Designing a minibinder against a glyoxalase domain protein

The target is a glyoxalase/fosfomycin resistance/dioxygenase domain-containing protein from Pentapetalae, possibly just one domain of it.

Target sequence: MAAASFRWILQLHKDVPKAARFYSEGLDFTLNVCTLRWAELQSGPLKLALMQSPSDHVVQNGNSSLLSFTVTDINSAVTKLMALGAELDGSIKYEIHGKVAAMRCIDGHMLGLYEPA

Starting binder sequence: DNEKYSLIVVFDVKKEDLDEFIEELREFAKKNGMELEVLGVEEESEDELLLYVVFFVSKENFFKFLQ

Predicted complex (target, then binder):
């Protein structure tokens, strides 16, 4: 097995401070570093880096990021994230093992939400 | 026009292990129905690299991962 370790999940954003506030306020990330061009956030074992894109690359196909979060109350999480500018993609789905939702967020990044049963 | 989601991930990897780790990531991606593209590497120290990769996944597979 190769000697490697996870460092960051990386997202490209046009407005890094705004995206940093989205994650810190909306998903309770700890904001460790924030500049105009770079931010580092953490939520438990998840390390998230935000890098400024100098163009509209973040809105092109293949630039959406994929993250999923476990939440205690999916309706509250959806409402809170919508207040921060996200859109619910479709509806909250009710499954045997819990509830799931997909959010379309700042700069075209997709987030998954999961509320365990 | 198939929409896909992407995830850029950065790893610390020893220079000597780079090719092996990339192959491990490709097998992981294949096993999980994802595509992998290596974006590049940056030298972090004498022995270590930062490896930048992107995983692409279809919307259909994304919703499967949420369950």
């Amino acid at each position: 097995m190769a000697a490697a370790s996870f460092r960051w999940i990386l997202q490209l954003h046009k407005d890094v401070p705004k995206a940093a506030r989205f994650y810190s306020e909306g998903l309770d990330f700890t904001l460790n570093v924030c500049t105009l061009r770079w931010a580092e956030l953490q939520s438990g074992p998840l390390k998230l880096a935000l890098m400024q894109s100098p163009s509209d690359h973040v809105v092109q196909n293949g630039n959406s990021s994929l993250l999923s979060f476990t939440v205690t109350d999916i309706n509250s999480a959806v409402t809170k994230l919508m207040a921060l500018g996200a859109e619910l993609d479709g509806s909250i789905k009710y499954e045997i093992h819990g509830k799931v939702a997909a959010m379309r967020c700042i700069d075209g990044h997709m987030l998954g939400l999961y509320e365990p049963a | 026009d198939n929409e896909k989601y992407s995830l850029i991930v950065v790893f610390d990897v020893k220079k000597e292990d780079l090719d092996e780790f990339i192959e491990e990531l490709r097998e992981f991606a294949k096993k999980n129905g994802m595509e992998l593209e290596v974006l590049g590497v940056e030298e972090e120290s004498e022995d270590e690299l930062l490896l930048y990769v992107v995983f692409f996944v279809s919307k259909e597979n994304f919703f499967k991962f949420l369950q």

All structures and verdicts on binding here are computed predictions, untested by experiment.

What happens when the binder takes two replacements, aspartate 1 to glutamate and phenylalanine 21 to leucine? Asp1 only grazes target Asn61, while Phe21, in the first helix, rests against target Ala2 and Ala4.

Prediction: The candidate ranks worse than the starting design, which remains the baseline, the best design so far. It cannot be placed reliably on the target. Leucine may cover the two small alanines less well than a ring does, but neither replacement is tested alone.

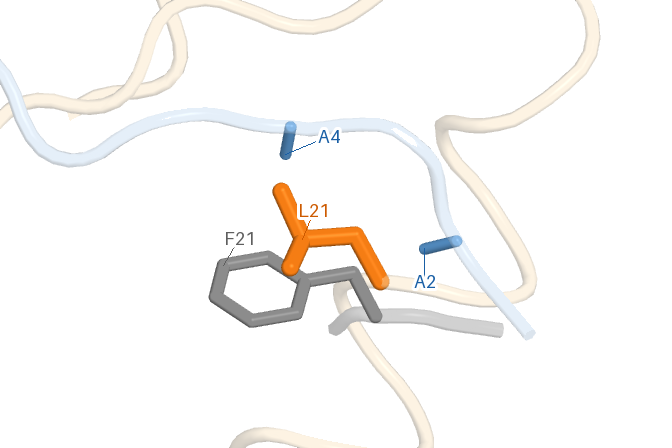
Phenylalanine 21 to leucine, with the old side chain in gray, the new one in orange, and target Ala2 and Ala4 in blue. These views use one predicted model apiece and draw its polar contacts as dashes; some don't hold up in repeat predictions, and the text doesn't count them.

How does the binder fare with phenylalanine 11 to serine and phenylalanine 56 to aspartate? Phe11, in the first strand, lies against target Ser5 and Phe6. Phe56, in the third, has no lasting target contact.

Prediction: The pair is predicted to destabilize the complex greatly. No dependable binding arrangement emerges. Trading two aromatic rings for small polar groups could remove interface packing, disturb the binder's own fold, or both.

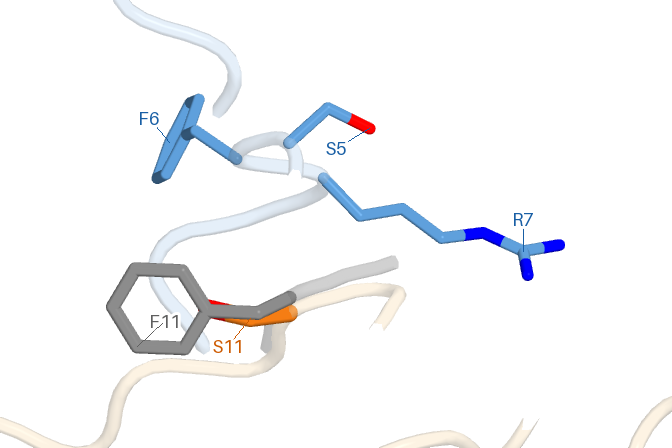
Phenylalanine 11 to serine, beside target Ser5, Phe6 and Arg7.

What does serine 6 to glycine do? Ser6, in the binder's first strand, forms backbone hydrogen bonds with target Ser64, Ser65 and Leu66.

Prediction: The ranking is about the same, and the baseline stays. Gly6 keeps the backbone bonds to target Ser64 and Ser65, although both it and binder Leu7 lose contact with target Leu66. Pairing through the backbone probably depends little on the serine side chain.

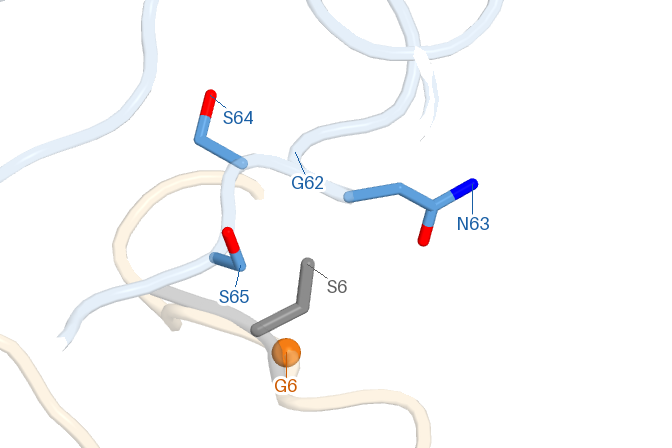
Serine 6 to glycine, with target Gly62, Asn63, Ser64 and Ser65.

What comes of isoleucine 8 to methionine with phenylalanine 56 to proline? Ile8, in the first strand, meets target Leu10 through both backbone hydrogen bonding and packing. Binder Phe56 has no regular partner on the target.

Prediction: The candidate comes out roughly level with the baseline and is not adopted. The longer Met8 preserves the old contacts and also reaches target Leu12 and Asn63, while Pro56 stays uninvolved. Binder Phe62 gains target Gly112, but binder Leu7 loses target Leu66, so the changes may offset one another.

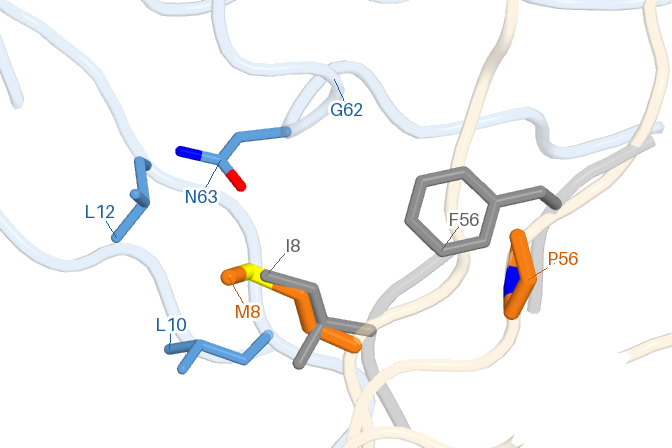
Isoleucine 8 to methionine and phenylalanine 56 to proline, with target Leu10, Leu12, Gly62 and Asn63.

How does aspartate 12 to tyrosine compare? Asp12, in the first strand, pairs its backbone with target Ser5 and lies against target Arg7, forming a salt bridge.

Prediction: This replacement is predicted to impair binding. The binder's position becomes uncertain, leaving the tyrosine's contacts unknown. A bulky neutral ring cannot supply the negative charge that complements the arginine, which is a likely cause.

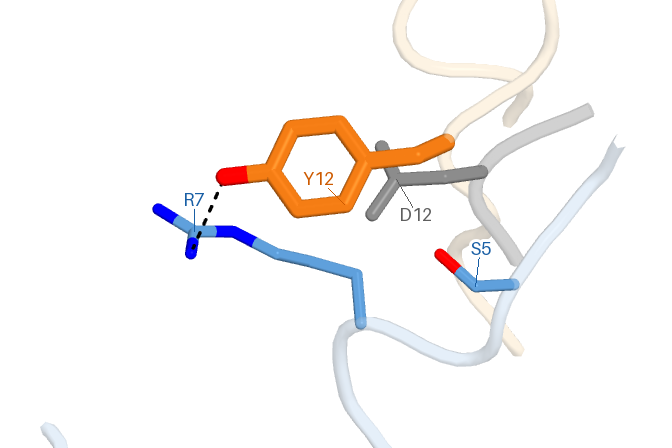
Aspartate 12 to tyrosine, near target Ser5 and Arg7.

What follows from serine 6 to histidine plus valine 10 to phenylalanine? Both sit in the first strand, where Ser6 pairs with target Ser64 through Leu66. Val10 makes backbone bonds to target Arg7 and Trp8 and nestles against those residues and Leu10.

Prediction: The result is a large predicted loss, with no trustworthy placement of the binder. Larger side chains may crowd a strand that must lie close to the target, though either replacement could be responsible.

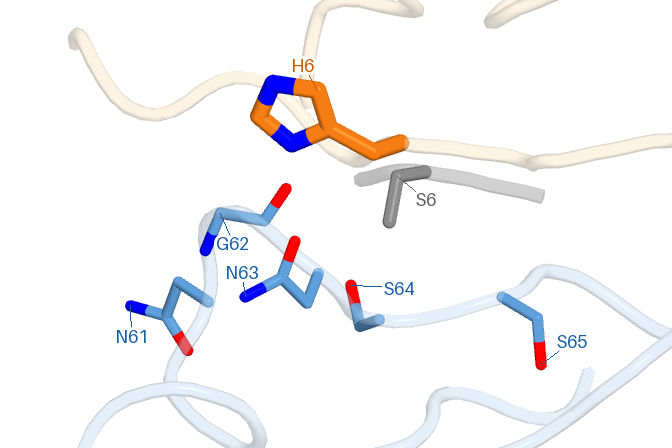
Serine 6 to histidine, alongside target Asn61 through Ser65.

What is the effect of aspartate 17 to glycine? Asp17, in the first helix, touches target Ala2 and hydrogen-bonds to the backbone of target Ala3.

Prediction: Performance in silico is essentially unchanged, and the baseline keeps its aspartate. Gly17 holds neither contact, which suggests that these particular interactions near the target's chain end contribute little.

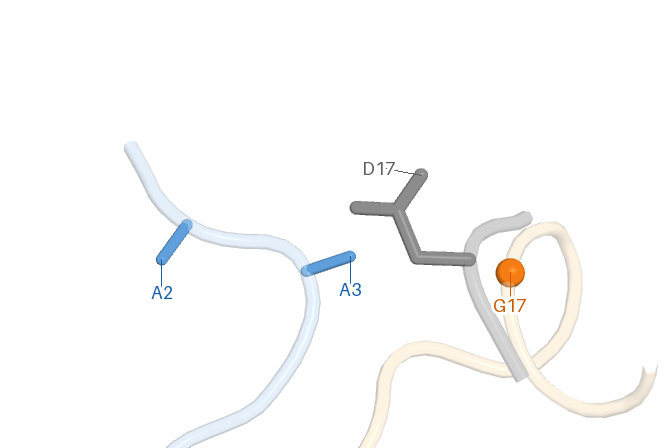
Aspartate 17 to glycine, with target Ala2 and Ala3.

What about leucine 7 to asparagine together with phenylalanine 62 to histidine? Leu7, in the first strand, leans on target Ile9 and Leu66. Phe62, in the second helix, touches the same target leucine.

Prediction: The candidate ranks far better and becomes the baseline, carrying both replacements forward. Asn7 hydrogen-bonds to the backbone of target Leu66, while His62 retains the packing there and adds a hydrogen bond to target Ser68. Elsewhere, binder Glu3 gains a salt bridge to target Arg104, and binder Tyr5 and Phe63 pick up packing. Polar side chains plausibly satisfy target groups that the hydrophobic ones could not, but the credit belongs to the pair.

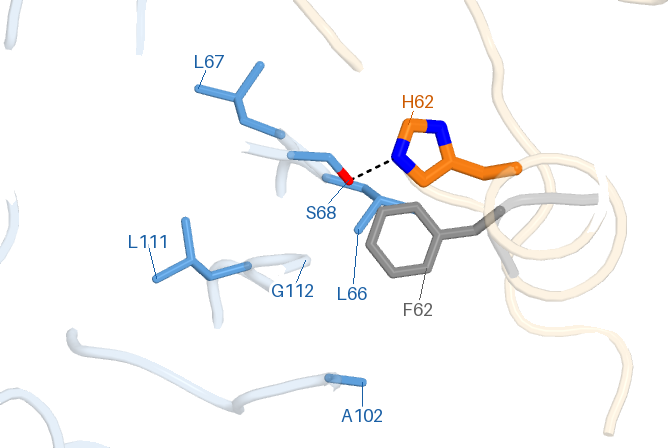
Phenylalanine 62 to histidine, among target residues including Leu66, Ser68 and Gly112.

Where does glutamate 3 to arginine leave the design? Glu3, in the binder's opening loop, forms the salt bridge with target Arg104.

Prediction: It underperforms the baseline in silico. Arg3 finds no stable partner on the target. Reversing the charge presumably turns attraction to the target arginine into repulsion.

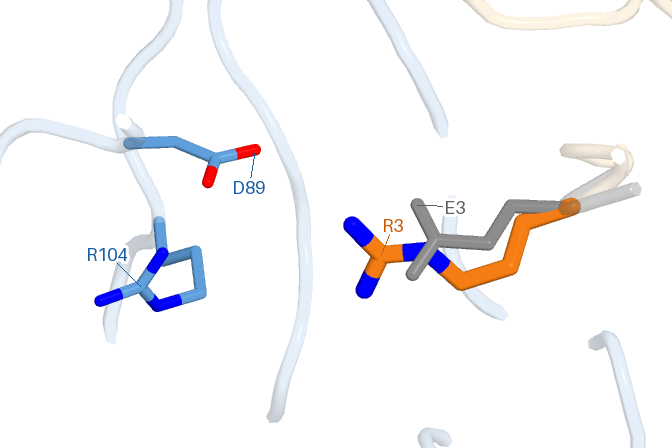
Glutamate 3 to arginine, with target Asp89 and Arg104.

How does the complex respond to phenylalanine 63 to valine? From the second helix, Phe63 covers target Leu66, Val100, Ala102 and Gly112.

Prediction: The replacement is predicted to impair binding severely. Val63 has no consistent contact with the target, and the binder shifts, losing its Glu3 salt bridge and some Tyr5 packing. Valine is hydrophobic but seems too short to span this nonpolar patch.

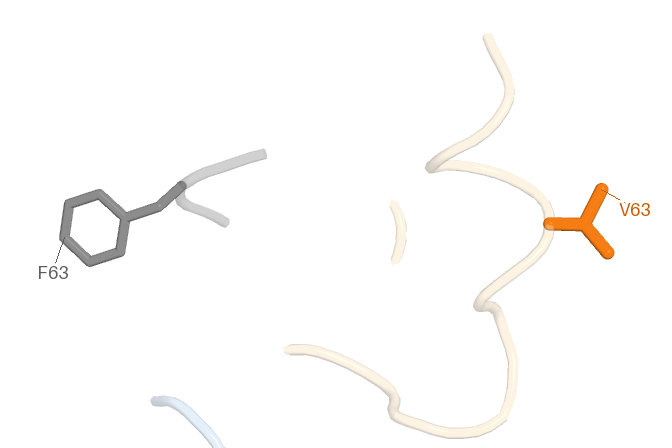
Phenylalanine 63 to valine, with the old binder overlaid on the new pose and no target residue near enough to draw.

What results from asparagine 7 to leucine combined with histidine 62 to tyrosine? Binder Asn7 bonds to the backbone of target Leu66, while binder His62 touches that leucine and bonds to target Ser68.

Prediction: This candidate ranks far worse. Leu7 again rests on target Ile9 and Leu66. Tyr62 keeps the leucine contact but bonds to the backbones of target Leu67 and Gly112 instead of Ser68, and the binder's Glu3 salt bridge disappears. The particular geometry of the asparagine and histidine pair seems to matter more than simply having hydrogen bonds.

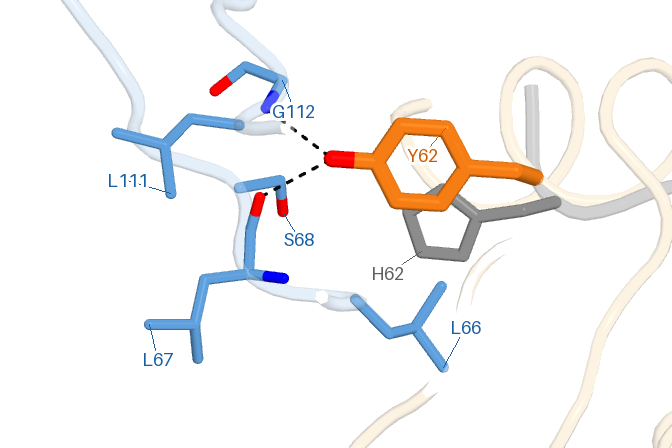
Histidine 62 to tyrosine, with target Leu66, Leu67, Ser68, Leu111 and Gly112.

How do valine 13 to alanine and glutamate 24 to aspartate play out? Val13, in the first strand, sits against target Ala4. Glu24, in the first helix, hydrogen-bonds to the backbone of target Ala2.

Prediction: Together they bring a predicted loss. Ala13 merely brushes target Ala3 and Ala4, Asp24 loses the hydrogen bond, and contacts from binder Lys14 and Asp17 drop away or rearrange. Both replacements shorten a side chain while keeping its character, so insufficient reach is a reasonable explanation.

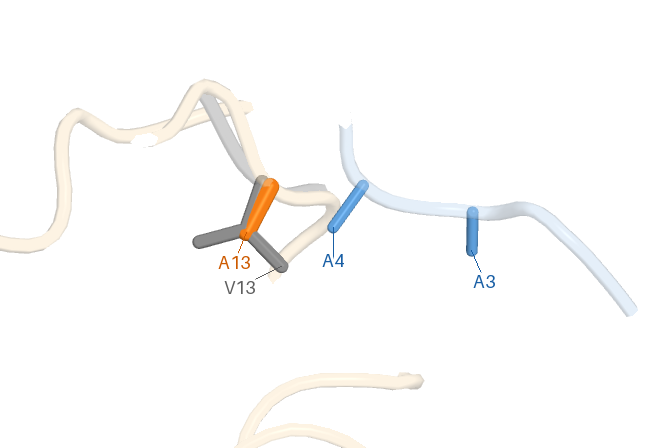
Valine 13 to alanine, next to target Ala3 and Ala4.

What happens with tyrosine 5 to phenylalanine? Tyr5, in the first strand, lies across target Ser64, Ser65, Leu66 and Met110.

Prediction: The replacement is predicted to stabilize the complex and joins the baseline. Phe5 touches the same residues, and binder Lys59 now also meets target Met110. The ring apparently supplies the useful packing, and shedding the hydroxyl may suit the nonpolar leucine and methionine nearby.

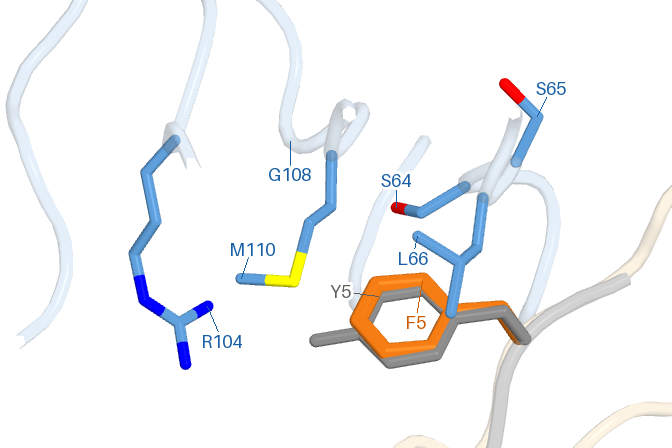
Tyrosine 5 to phenylalanine, among target residues including Ser64, Ser65, Leu66 and Met110.

How does glutamate 3 to arginine fare alongside glutamine 67 to asparagine? Binder Glu3 pairs with target Arg104, while Gln67, at the binder's tail, only skims target Glu95 and His97.

Prediction: The candidate underperforms by a wide margin in silico. Neither new residue holds a target contact, and binder Phe5 leaves target Ser64 and Ser65, although binder Val9 and Val10 gain packing. The broken salt bridge probably contributes, but because the baseline has changed, the larger drop cannot be assigned to Asn67.

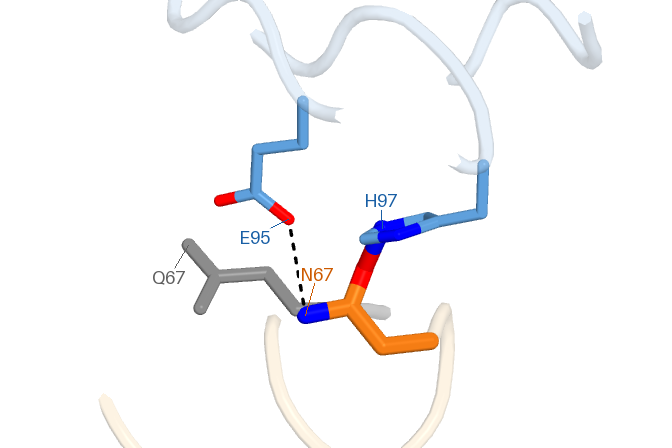
Glutamine 67 to asparagine, with target Glu95 and His97.

What if glutamate 3 to arginine comes with lysine 4 to glutamate? This swaps the charges of neighboring binder residues: Glu3, which bridges to target Arg104, and Lys4, which starts the first strand and has no persistent target contact.

Prediction: The predicted loss is large. Arg3 makes no lasting contact, and Glu4 only grazes target Val59, Gln60 and Asn61. The binder moves, its Asn7 finding new partners while its Phe5 loses target Ser64, Ser65 and Leu66. An acid one position along appears unable to stand in for Glu3.

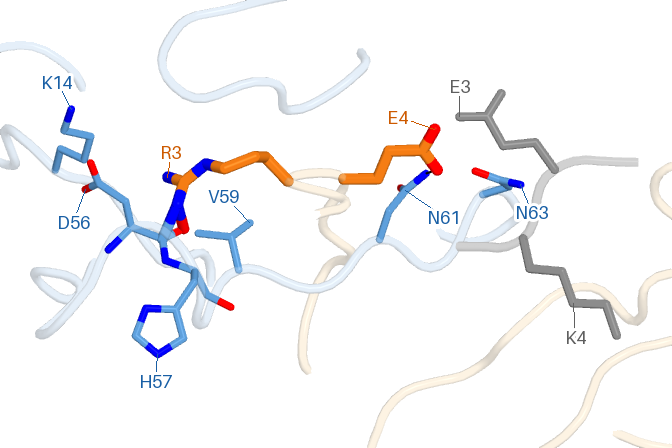
Lysine 4 to glutamate and glutamate 3 to arginine, with the old binder overlaid on the new pose and target residues including Val59, Asn61 and Asn63.

What do leucine 50 to tyrosine and phenylalanine 63 to leucine do together? Leu50, in the third strand, lightly touches target Arg7. Binder Phe63 spans target Leu66, Val100, Ala102 and Gly112.

Prediction: The pair ranks worse than the baseline. Tyr50 lies against target Arg7 and hydrogen-bonds to it, but binder Glu44 loses its salt bridge to that arginine. Leu63 retains only target Val100. Reduced coverage of the patch, the lost bridge, or both may outweigh what the tyrosine adds.

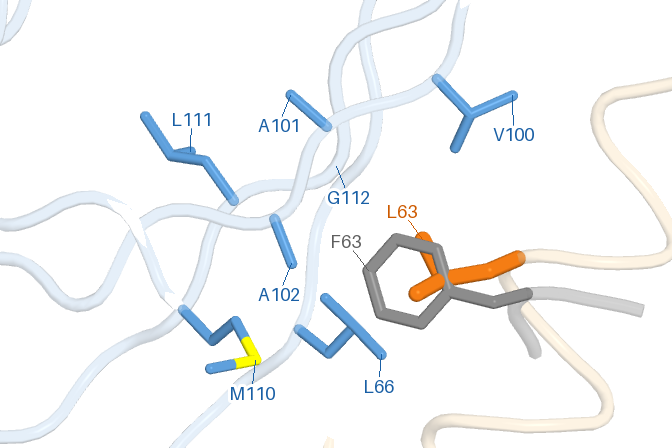
Phenylalanine 63 to leucine, with target residues including Leu66, Val100, Ala102 and Gly112.

What does lysine 4 to glutamate do by itself? In the baseline, binder Lys4 has no settled contact with the target.

Prediction: There is no appreciable predicted change, and the baseline stands. Glu4 likewise stays clear of the target. This suggests that the loss from the charge swap stems from binder Arg3, alone or in combination with Glu4.

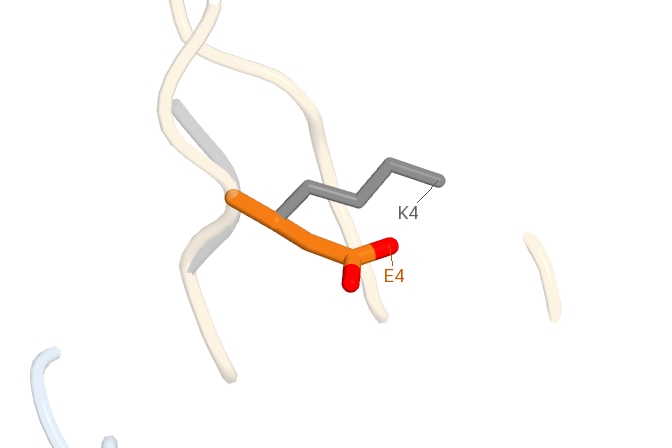
Lysine 4 to glutamate, with no target residue close enough to show.

How does lysine 59 to tyrosine perform with phenylalanine 63 to leucine? Both lie in the second helix. Lys59 forms a salt bridge with target Asp89, touches target Met110 and sits near the similarly charged target Arg104. Phe63 covers the patch around target Val100.

Prediction: The combination is predicted to destabilize the complex substantially. Tyr59 rests on target Ala102 and Met110 without the salt bridge, and Leu63 has no enduring contact. Removing the nearby like charge apparently cannot offset these losses, though neither replacement is isolated.

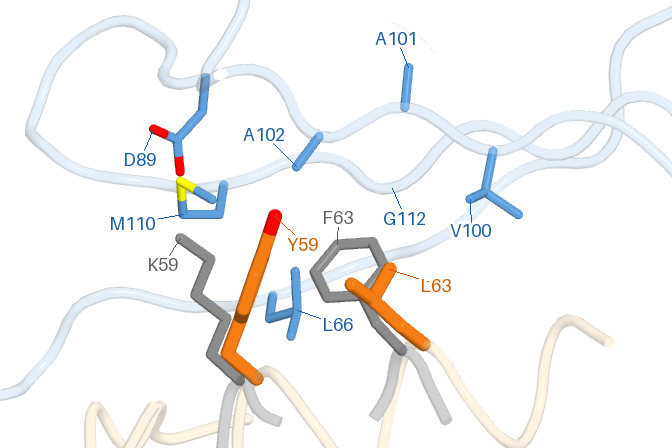
Lysine 59 to tyrosine and phenylalanine 63 to leucine, with target residues including Asp89, Val100, Ala102 and Met110.

The best design overall carries tyrosine 5 to phenylalanine, leucine 7 to asparagine and phenylalanine 62 to histidine. It ranks far better than the start, and its interface is predicted with confidence.

Final binder sequence: DNEKFSNIVVFDVKKEDLDEFIEELREFAKKNGMELEVLGVEEESEDELLLYVVFFVSKENHFKFLQ

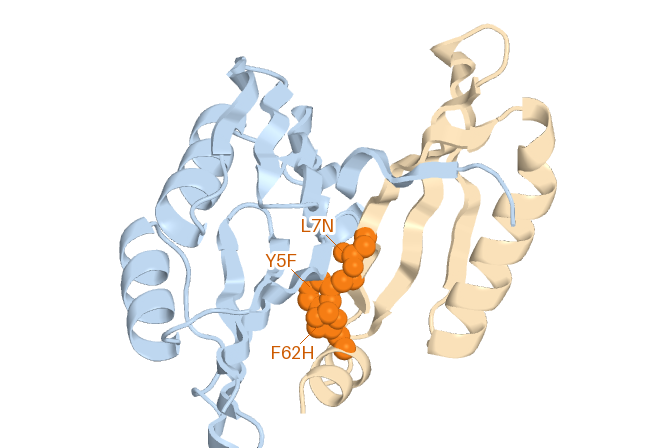
The whole final complex, with the target in pale blue, the binder in pale orange and the side chains that differ from the start as orange spheres.

What does this target want from a binder? The predictions favor a first strand that pairs with the target's backbone, using binder positions 6, 8, 10, 12 and 14, and a second helix that covers the nonpolar patch around target Val100 and Ala102. On the binder, they favor phenylalanine at 63 over smaller aliphatic residues, phenylalanine at 5 over tyrosine, and the polar pair Asn7 and His62, which bond to the target's Leu66 backbone and Ser68. They also favor complementary charges: binder Glu3 with target Arg104, binder Asp12 with target Arg7 and, less certainly, binder Glu44 and Lys59 with target Arg7 and Asp89.

Binder positions 4, 8, 17 and 56 tolerate at least one replacement without a predicted gain, and position 6 accepts glycine. The predictions argue against arginine at 3, tyrosine in place of the acid at 12, and a small residue at 63. On the weaker evidence of paired replacements, they also discourage adding bulk at binder positions 6 and 10 or trimming the side chains at 11, 13, 21 and 24, which meet the start of the target chain.